Mutations in a minibinder designed against a sensory box/GGDEF family protein

The target is a sensory box/GGDEF family protein from Gammaproteobacteria.

Target sequence: MSNDHLTDIAYRHFIESVKDYAIYMLSADGTVISWNEGARRAKGYLSDEIIGRYFGLFYSEAEQLSGVPAKNLEIALRSGQFEGEGWRYRKDGSRFWAHVMIDTIRDEQNTLLGFAKITRDISEQKAINDRIAWMARYDALTGLPNRVEFFERGGEADHWK

Starting binder sequence: MISLEELREKARELARFARKHGGDDSDAEEIERLVRAGDSGDAAARLSPIGVVAAVVRILARTYSKLRRRSSA

Co-folded model of the target and the binder:
């Protein structure tokens, strides 16, 4: 067994040991071509069910129709990576708030091989942050309207003439 | 959920293994650089947990491409 083969095994072991991360590879056109245990746990698809499918199916129907999945791949191509947060949808139709990174994968000749998609479920963190933001907004409302409420309501006072 | 410190420790172990077994030295150096950036305390230099994972995945994809070419030749 060569040393390159041993290091490949070690890197694969790392990928499987970080089960909180859904990690999968995409072809250049966005087709799923690999699927780790973290991806199975997060999204609910077995590898046999998902390999060969377009990764856009994890997005909302509205995002699919407006082309968000393809736009995110284009950002990764242009910038080397895409990073963002958003809802992603599991096999059973439920959703989670995801921290997402998409990296371009290129060979030694700089030829595009595809993309690596890394996703972390941060729903718990989001819920905590949303509660903090709600508490801050509530405290601000005890004395003064905040900017969001003013923006949503500001036109009524100006348009009643 | 795996902590950033636990993730960095796993990455250190991976770098030590790669060096000991004569893997591509540039891959081990890349992992070590990521770990050192996390130790600096400079928030602008620190990689996020997802960034560490993405870096390891990128190395794995390069290694897979190399192995595939060798077996094809």
């Amino acid at each position: 067994m060569s040393n390159d083969h041993l290091t490949d095994i070690a890197y694969r072991h790392f990928i499987e040991s970080v089960k909180d991360y859904a990690i999968y590879m995409l072809s250049a056109d966005g087709t799923v071509i690999s699927w780790n245990e973290g991806a199975r746990r997060a999204k609910g698809y077995l590898s046999d069910e998902i390999i060969g499918r377009y990764f856009g199916l994890f997005y909302s129907e509205a995002e699919q129709l407006s082309g968000v999945p393809a736009k995110n791949l284009e950002i990764a191509l242009r910038s080397g990576q895409f990073e963002g947060e958003g809802w992603r949808y599991r096999k059973d139709g439920s959703r989670f708030w995801a921290h997402v990174m998409i990296d371009t994968i290129r060979d030694e000749q700089n030829t595009l091989l595809g993309f690596a998609k890394i996703t972390r479920d941060i729903s718990e963190q989001k819920a905590i942050n949303d509660r903090i933001a709600w508490m801050a907004r509530y405290d601000a409302l005890t004395g003064l309207p905040n900017r969001v409420e003013f923006f949503e309501r500001g036109g009524e006072a100006d348009h009643w003439k | 959920m795996i902590s950033l410190e636990e993730l960095r420790e796993k990455a250190r172990e991976l770098a030590r293994f790669a060096r000991k077994h004569g893997g591509d030295d540039s891959d081990a150096e890349e992992i070590e650089r990521l770990v050192r950036a996390g130790d600096s305390g400079d928030a602008a230099a620190r990689l996020s947990p997802i960034g560490v994972v993405a870096a390891v995945v990128r190395i794995l994809a390069r290694t897979y491409s190399k192995l595939r070419r060798r077996s094809s030749a």

All structures and effects described here are model predictions, and none has been checked by experiment.

Round 1. T63V, in the binder's third helix, is predicted to be harmless, scoring level with the starting design, which remains the baseline. Threonine lies against target D8, and valine also reaches target Y11. Trading a hydroxyl for a methyl thus adds a contact without evident benefit.

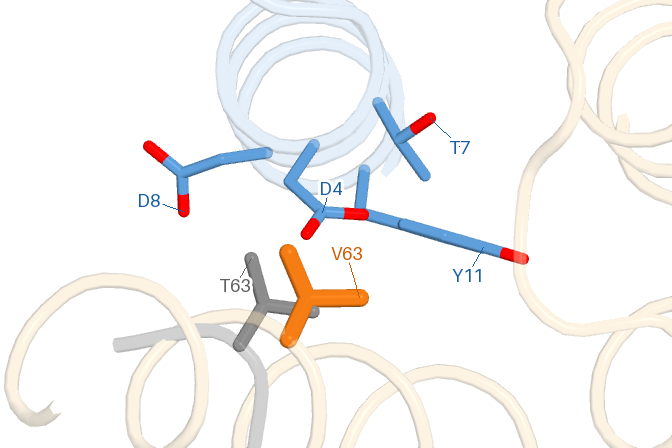
T63V with target D4, T7, D8 and Y11, showing the old side chain in gray, the new one in orange and the target in blue. In every panel, a dashed line is a polar contact in that particular model; only those that persist from model to model count as bonds in the text.

Round 2. V53F scores far below the baseline and is dropped. Valine, on helix 3, sits against a hydrophobic patch formed by target Y21, I23 and I118. With phenylalanine the binder cannot be placed reliably, which suggests that the rigid ring is too bulky for this space.

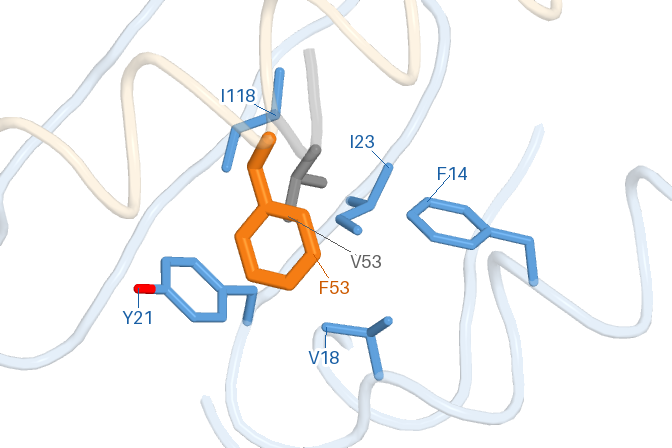
V53F with target F14, V18, Y21, I23 and I118.

Round 3. P49L/A61G/R62K, all in helix 3, is predicted to be harmful and is not kept. In the baseline, A61 rests on target I105, P49 grazes target Y21 and R120, and R62 grazes target R106. The variant has no dependable modelled position. Glycine could cost both packing and helix stability, but the three effects cannot be separated.

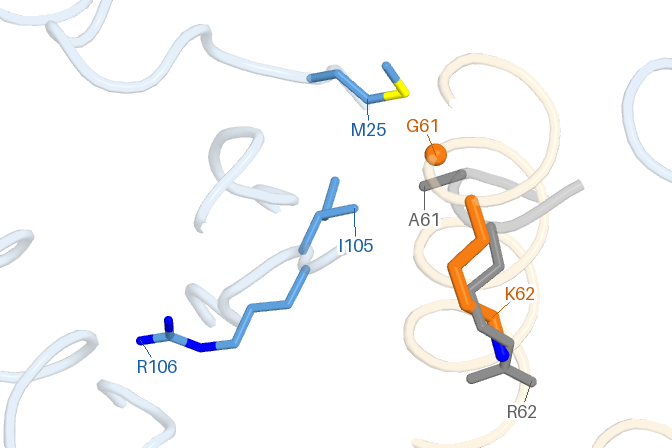
A61G and R62K with target M25, I105 and R106.

Round 4. F17Y/R62H scores about the same as the baseline, which stands. In helix 1, F17 contacts target L6 and A10, whereas tyrosine retains only A10. Histidine exchanges the faint contact of R62 with target R106 for an equally faint one with E108. Both substitutions appear tolerable, at least together.

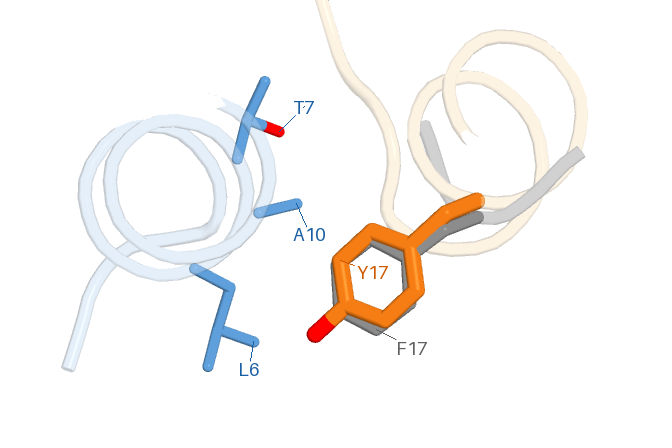
F17Y with target L6, T7 and A10.

Round 5. D24R is predicted to be harmless but is not adopted. This loop aspartate only brushes target D4, and arginine finds no lasting partner despite its complementary charge. Binder M1 and L67 lose their contacts with target R120 and D8, respectively, at no apparent cost.

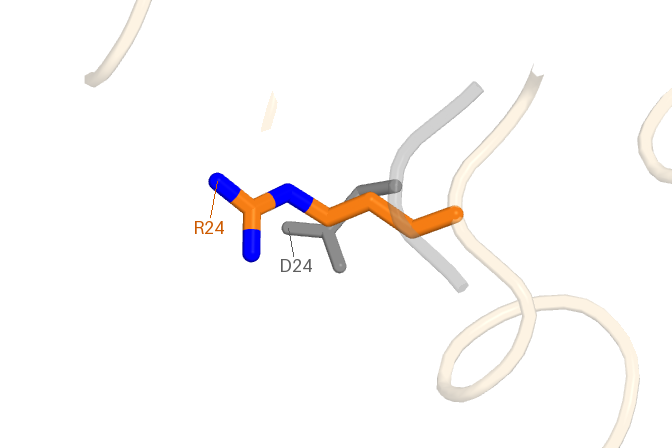
D24R, with no target residue near enough to draw.

Round 6. L47H scores above the baseline and replaces it. Neither side chain at this helix 3 position contacts the target consistently. Elsewhere, binder V56 gains target Y11 and I15, while binder M1, I31 and L67 lose contacts with target R120, Y11 and D8, respectively. The benefit may be indirect, through a slightly different seating of helix 3.

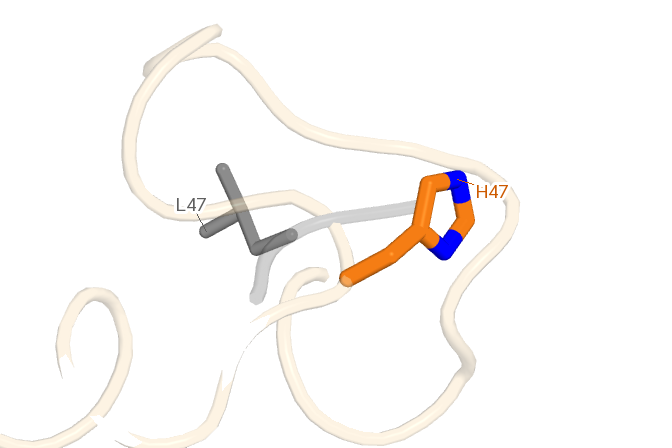
L47H, with no target residue near enough to draw.

Round 7. I2T/V53I is predicted to be helpful, and both mutations are carried forward. Position 2, in the N-terminal loop, gives up a backbone hydrogen bond to target D20. I53 meets the same target residues as valine, Y21, I23 and I118. Binder L7, A11 and I31 gain target V18, F14 and Y11, respectively, while binder M1 loses target D20 and I50 loses target V100. One extra carbon plausibly fills the patch where phenylalanine crowds it, although I2T may also contribute.

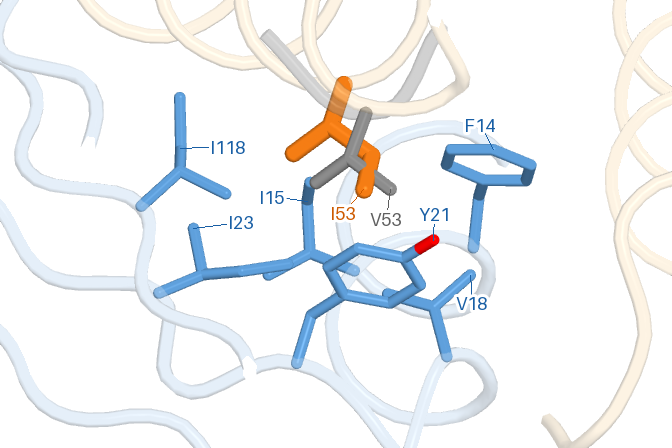
V53I with target F14, I15, V18, Y21, I23 and I118.

Round 8. H21Q/T63V falls far below the baseline and is discarded. At the end of helix 1, glutamine preserves a backbone hydrogen bond to target N3 and adds packing with target N3 and L6. V63 presses on target T7 and D8, where threonine only skims D8. Other peripheral contacts form, but binder A11 loses target F14 and V56 loses target I15. Gains near the target's N-terminus may come at the expense of central hydrophobic packing.

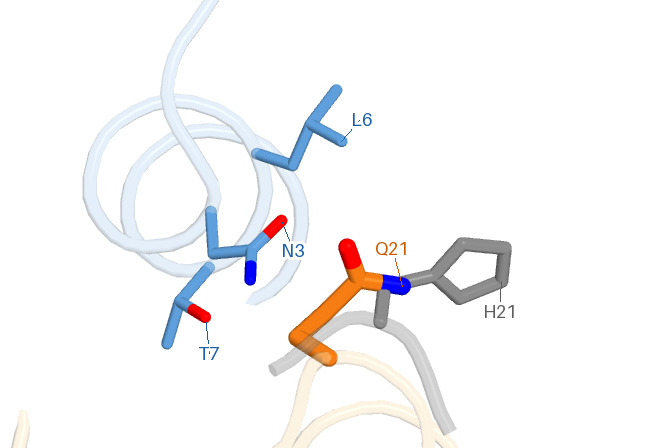
H21Q with target N3, L6 and T7.

Round 9. I59P scores below the baseline and is rejected. Proline still contacts target Y11, as isoleucine does, but binder V57 loses target M25, and binder T2 gains a hydrogen bond to target D20. Proline lacks the backbone NH needed within a helix, so it probably distorts helix 3.

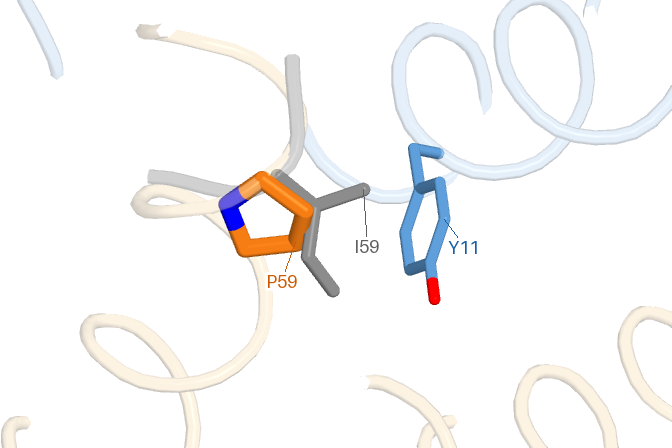
I59P with target Y11.

Round 10. V56T/S71R is predicted to be very harmful, and the baseline is retained. Threonine keeps valine's contacts with target Y11, F14 and I15, though binder I31 loses target Y11. Position 71, near the C-terminus, has no persistent contact in either form. A hydroxyl against this nonpolar surface is the likelier cause, but this pair does not isolate it.

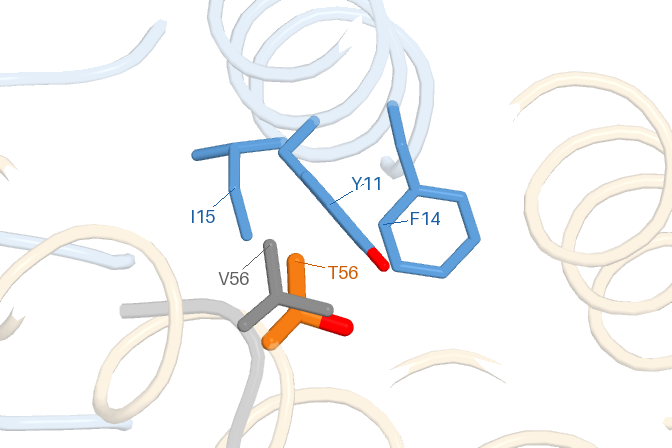
V56T with target Y11, F14 and I15.

Round 11. A11S, in helix 1, scores on a par with the baseline and is not carried forward. Alanine packs against target F14, whereas serine makes only marginal contact. This small contact seems dispensable.

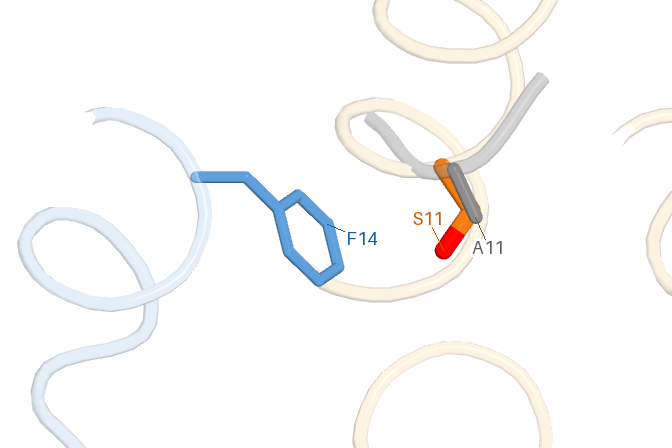
A11S with target F14.

Round 12. D27S, in helix 2, is predicted to be harmful and is set aside. Aspartate and serine both just graze target Y11, so the contacts do not explain the result.

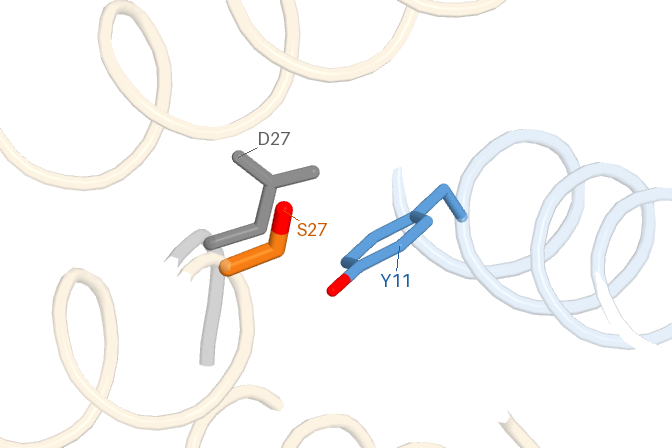
D27S with target Y11.

Round 13. G51Q scores above the baseline and is adopted. Neither residue holds a consistent target contact in this comparison. Glutamine favors a helical backbone much more than glycine does, so it may steady helix 3 between the interface residues I50 and I53.

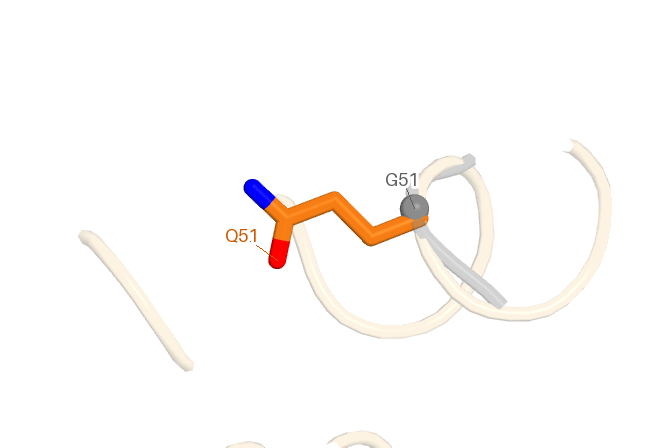
G51Q, with no target residue near enough to draw.

Round 14. T63V, applied to the current baseline, scores below it and is dropped. Valine turns a glancing contact with target D8 into a firm one. A methyl is a poor partner for a carboxylate, but the same mutation is neutral in round 1, so any such penalty appears to depend on the surrounding design.

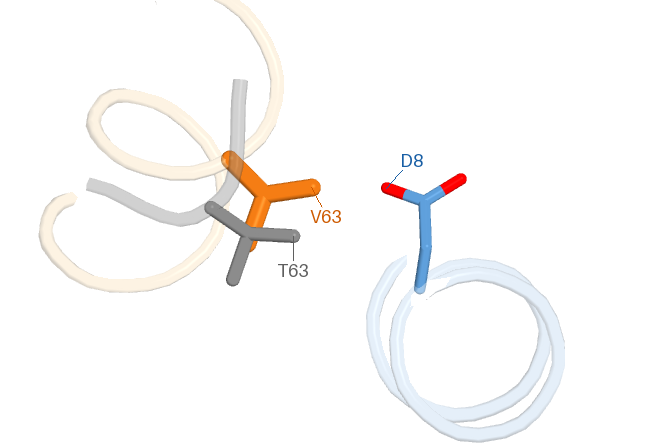
T63V with target D8.

Round 15. H21Q alone is predicted to be harmful and is not retained. The backbone hydrogen bond to target N3 persists, glutamine adds packing with target N3, L6 and T7, and binder R69 gains a salt bridge to target D107. These gains do not account for the decline. Both mutations of round 8 are therefore unfavorable individually on this baseline, despite adding contacts.

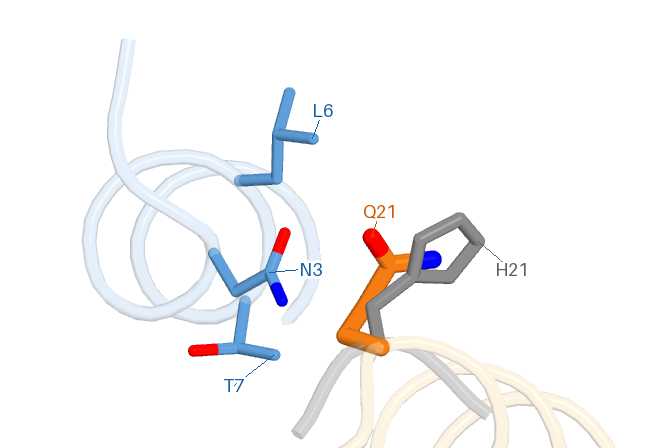
H21Q with target N3, L6 and T7.

Round 16. M1D/A61V/Y64G scores above the baseline and takes its place. Positions 1 and 64 have no stable target contact before or after. V61 offers more hydrophobic surface than alanine to I105, on a target strand. Binder L4 gains target R120, H47 gains target E83, and R46 forms a salt bridge with target E85, while binder S3 and K10 release target D20 and S17, respectively. Better packing at position 61 is plausible, but no single mutation can be credited.

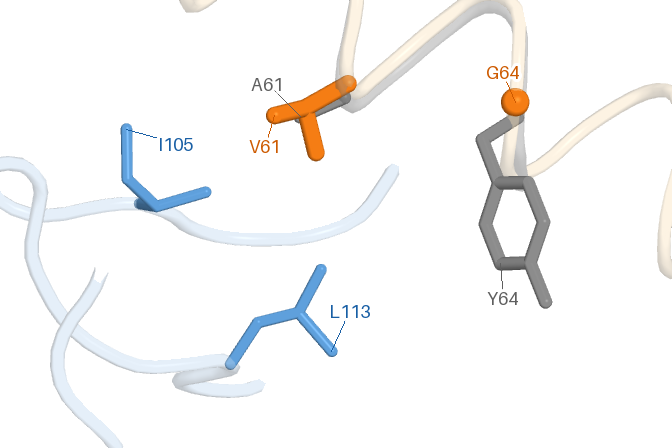
A61V and Y64G with target I105 and L113.

Round 17. V56T by itself scores far below the baseline and is rejected. Threonine again contacts target Y11, F14 and I15, and binder I31 again loses target Y11. The salt bridge from binder R46 to target E85 also disappears, while binder V57 gains target A116. Because threonine and valine have nearly the same shape, the likely cost is burying a hydroxyl without a partner, which would also explain round 10.

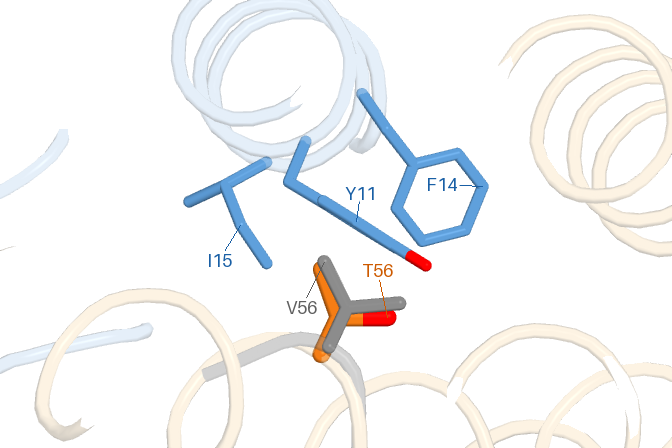
V56T with target Y11, F14 and I15.

Round 18. L7Q/F17G/R58T is predicted to be strongly harmful and is discarded. In helix 1, Q7 trades leucine's packing with target F14, V18 and Y21 for hydrogen bonds to target Y21 and R120, and G17 loses target L6 and A10. In helix 3, T58 replaces a salt bridge to target D103 with a hydrogen bond and touches target I105. The binder shifts, gaining contacts on the target's strands while losing some on its helix. The new polar contacts seem not to repay the losses, though each mutation's share is unknown.

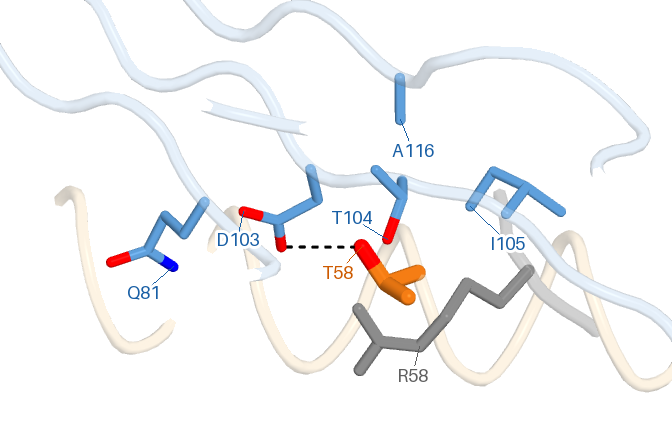
R58T with target Q81, D103, T104, I105 and A116.

The best design is that of round 16, which carries M1D/I2T/L47H/G51Q/V53I/A61V/Y64G. It scores far above the start, and its interface is predicted with confidence. In this complex, binder H47 hydrogen-bonds to target E83 and Q51 lies against target M101.

Final binder sequence: DTSLEELREKARELARFARKHGGDDSDAEEIERLVRAGDSGDAAARHSPIQVIAAVVRILVRTGSKLRRRSSA

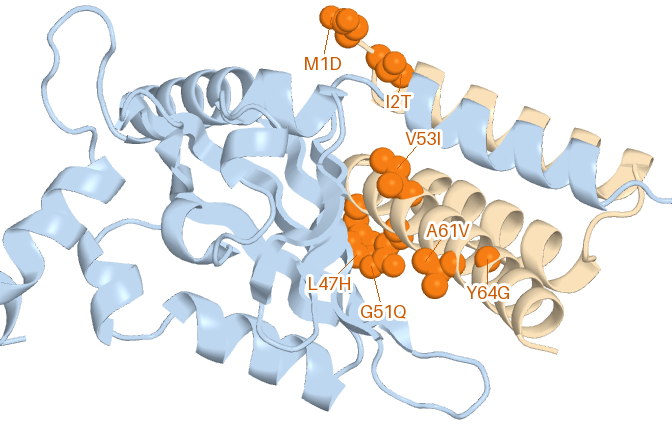
The final complex, with the target in pale blue, the binder in pale orange and side chains that differ from the start as orange spheres.

The predictions favor a binder that covers two adjoining, largely hydrophobic surfaces. On the target helix, Y11, F14 and I15 take nonpolar side chains, supplied by binder L7, L14, I31, V52, V56, I59 and L60, with the clearest evidence for keeping position 56 nonpolar. On the target's strands and neighboring loop, Y21, I23, M101, I105 and I118 suit medium-sized aliphatic residues such as binder I50, I53 and V61. Around this core, the favored design pairs binder R46, R58 and R69 with target E85, D103 and E108, although none of these salt bridges is tested in isolation.

The predictions disfavor a hydroxyl at binder position 56, a bulky ring at 53, proline at 59, serine at 27, and the combined loss of L7, F17 and R58. Extra contacts with the target's N-terminal end, through Q21 or V63, bring no predicted gain. They favor instead an intact helix 3, with glutamine rather than glycine at 51 and histidine rather than leucine at 47, carrying closely fitted nonpolar side chains.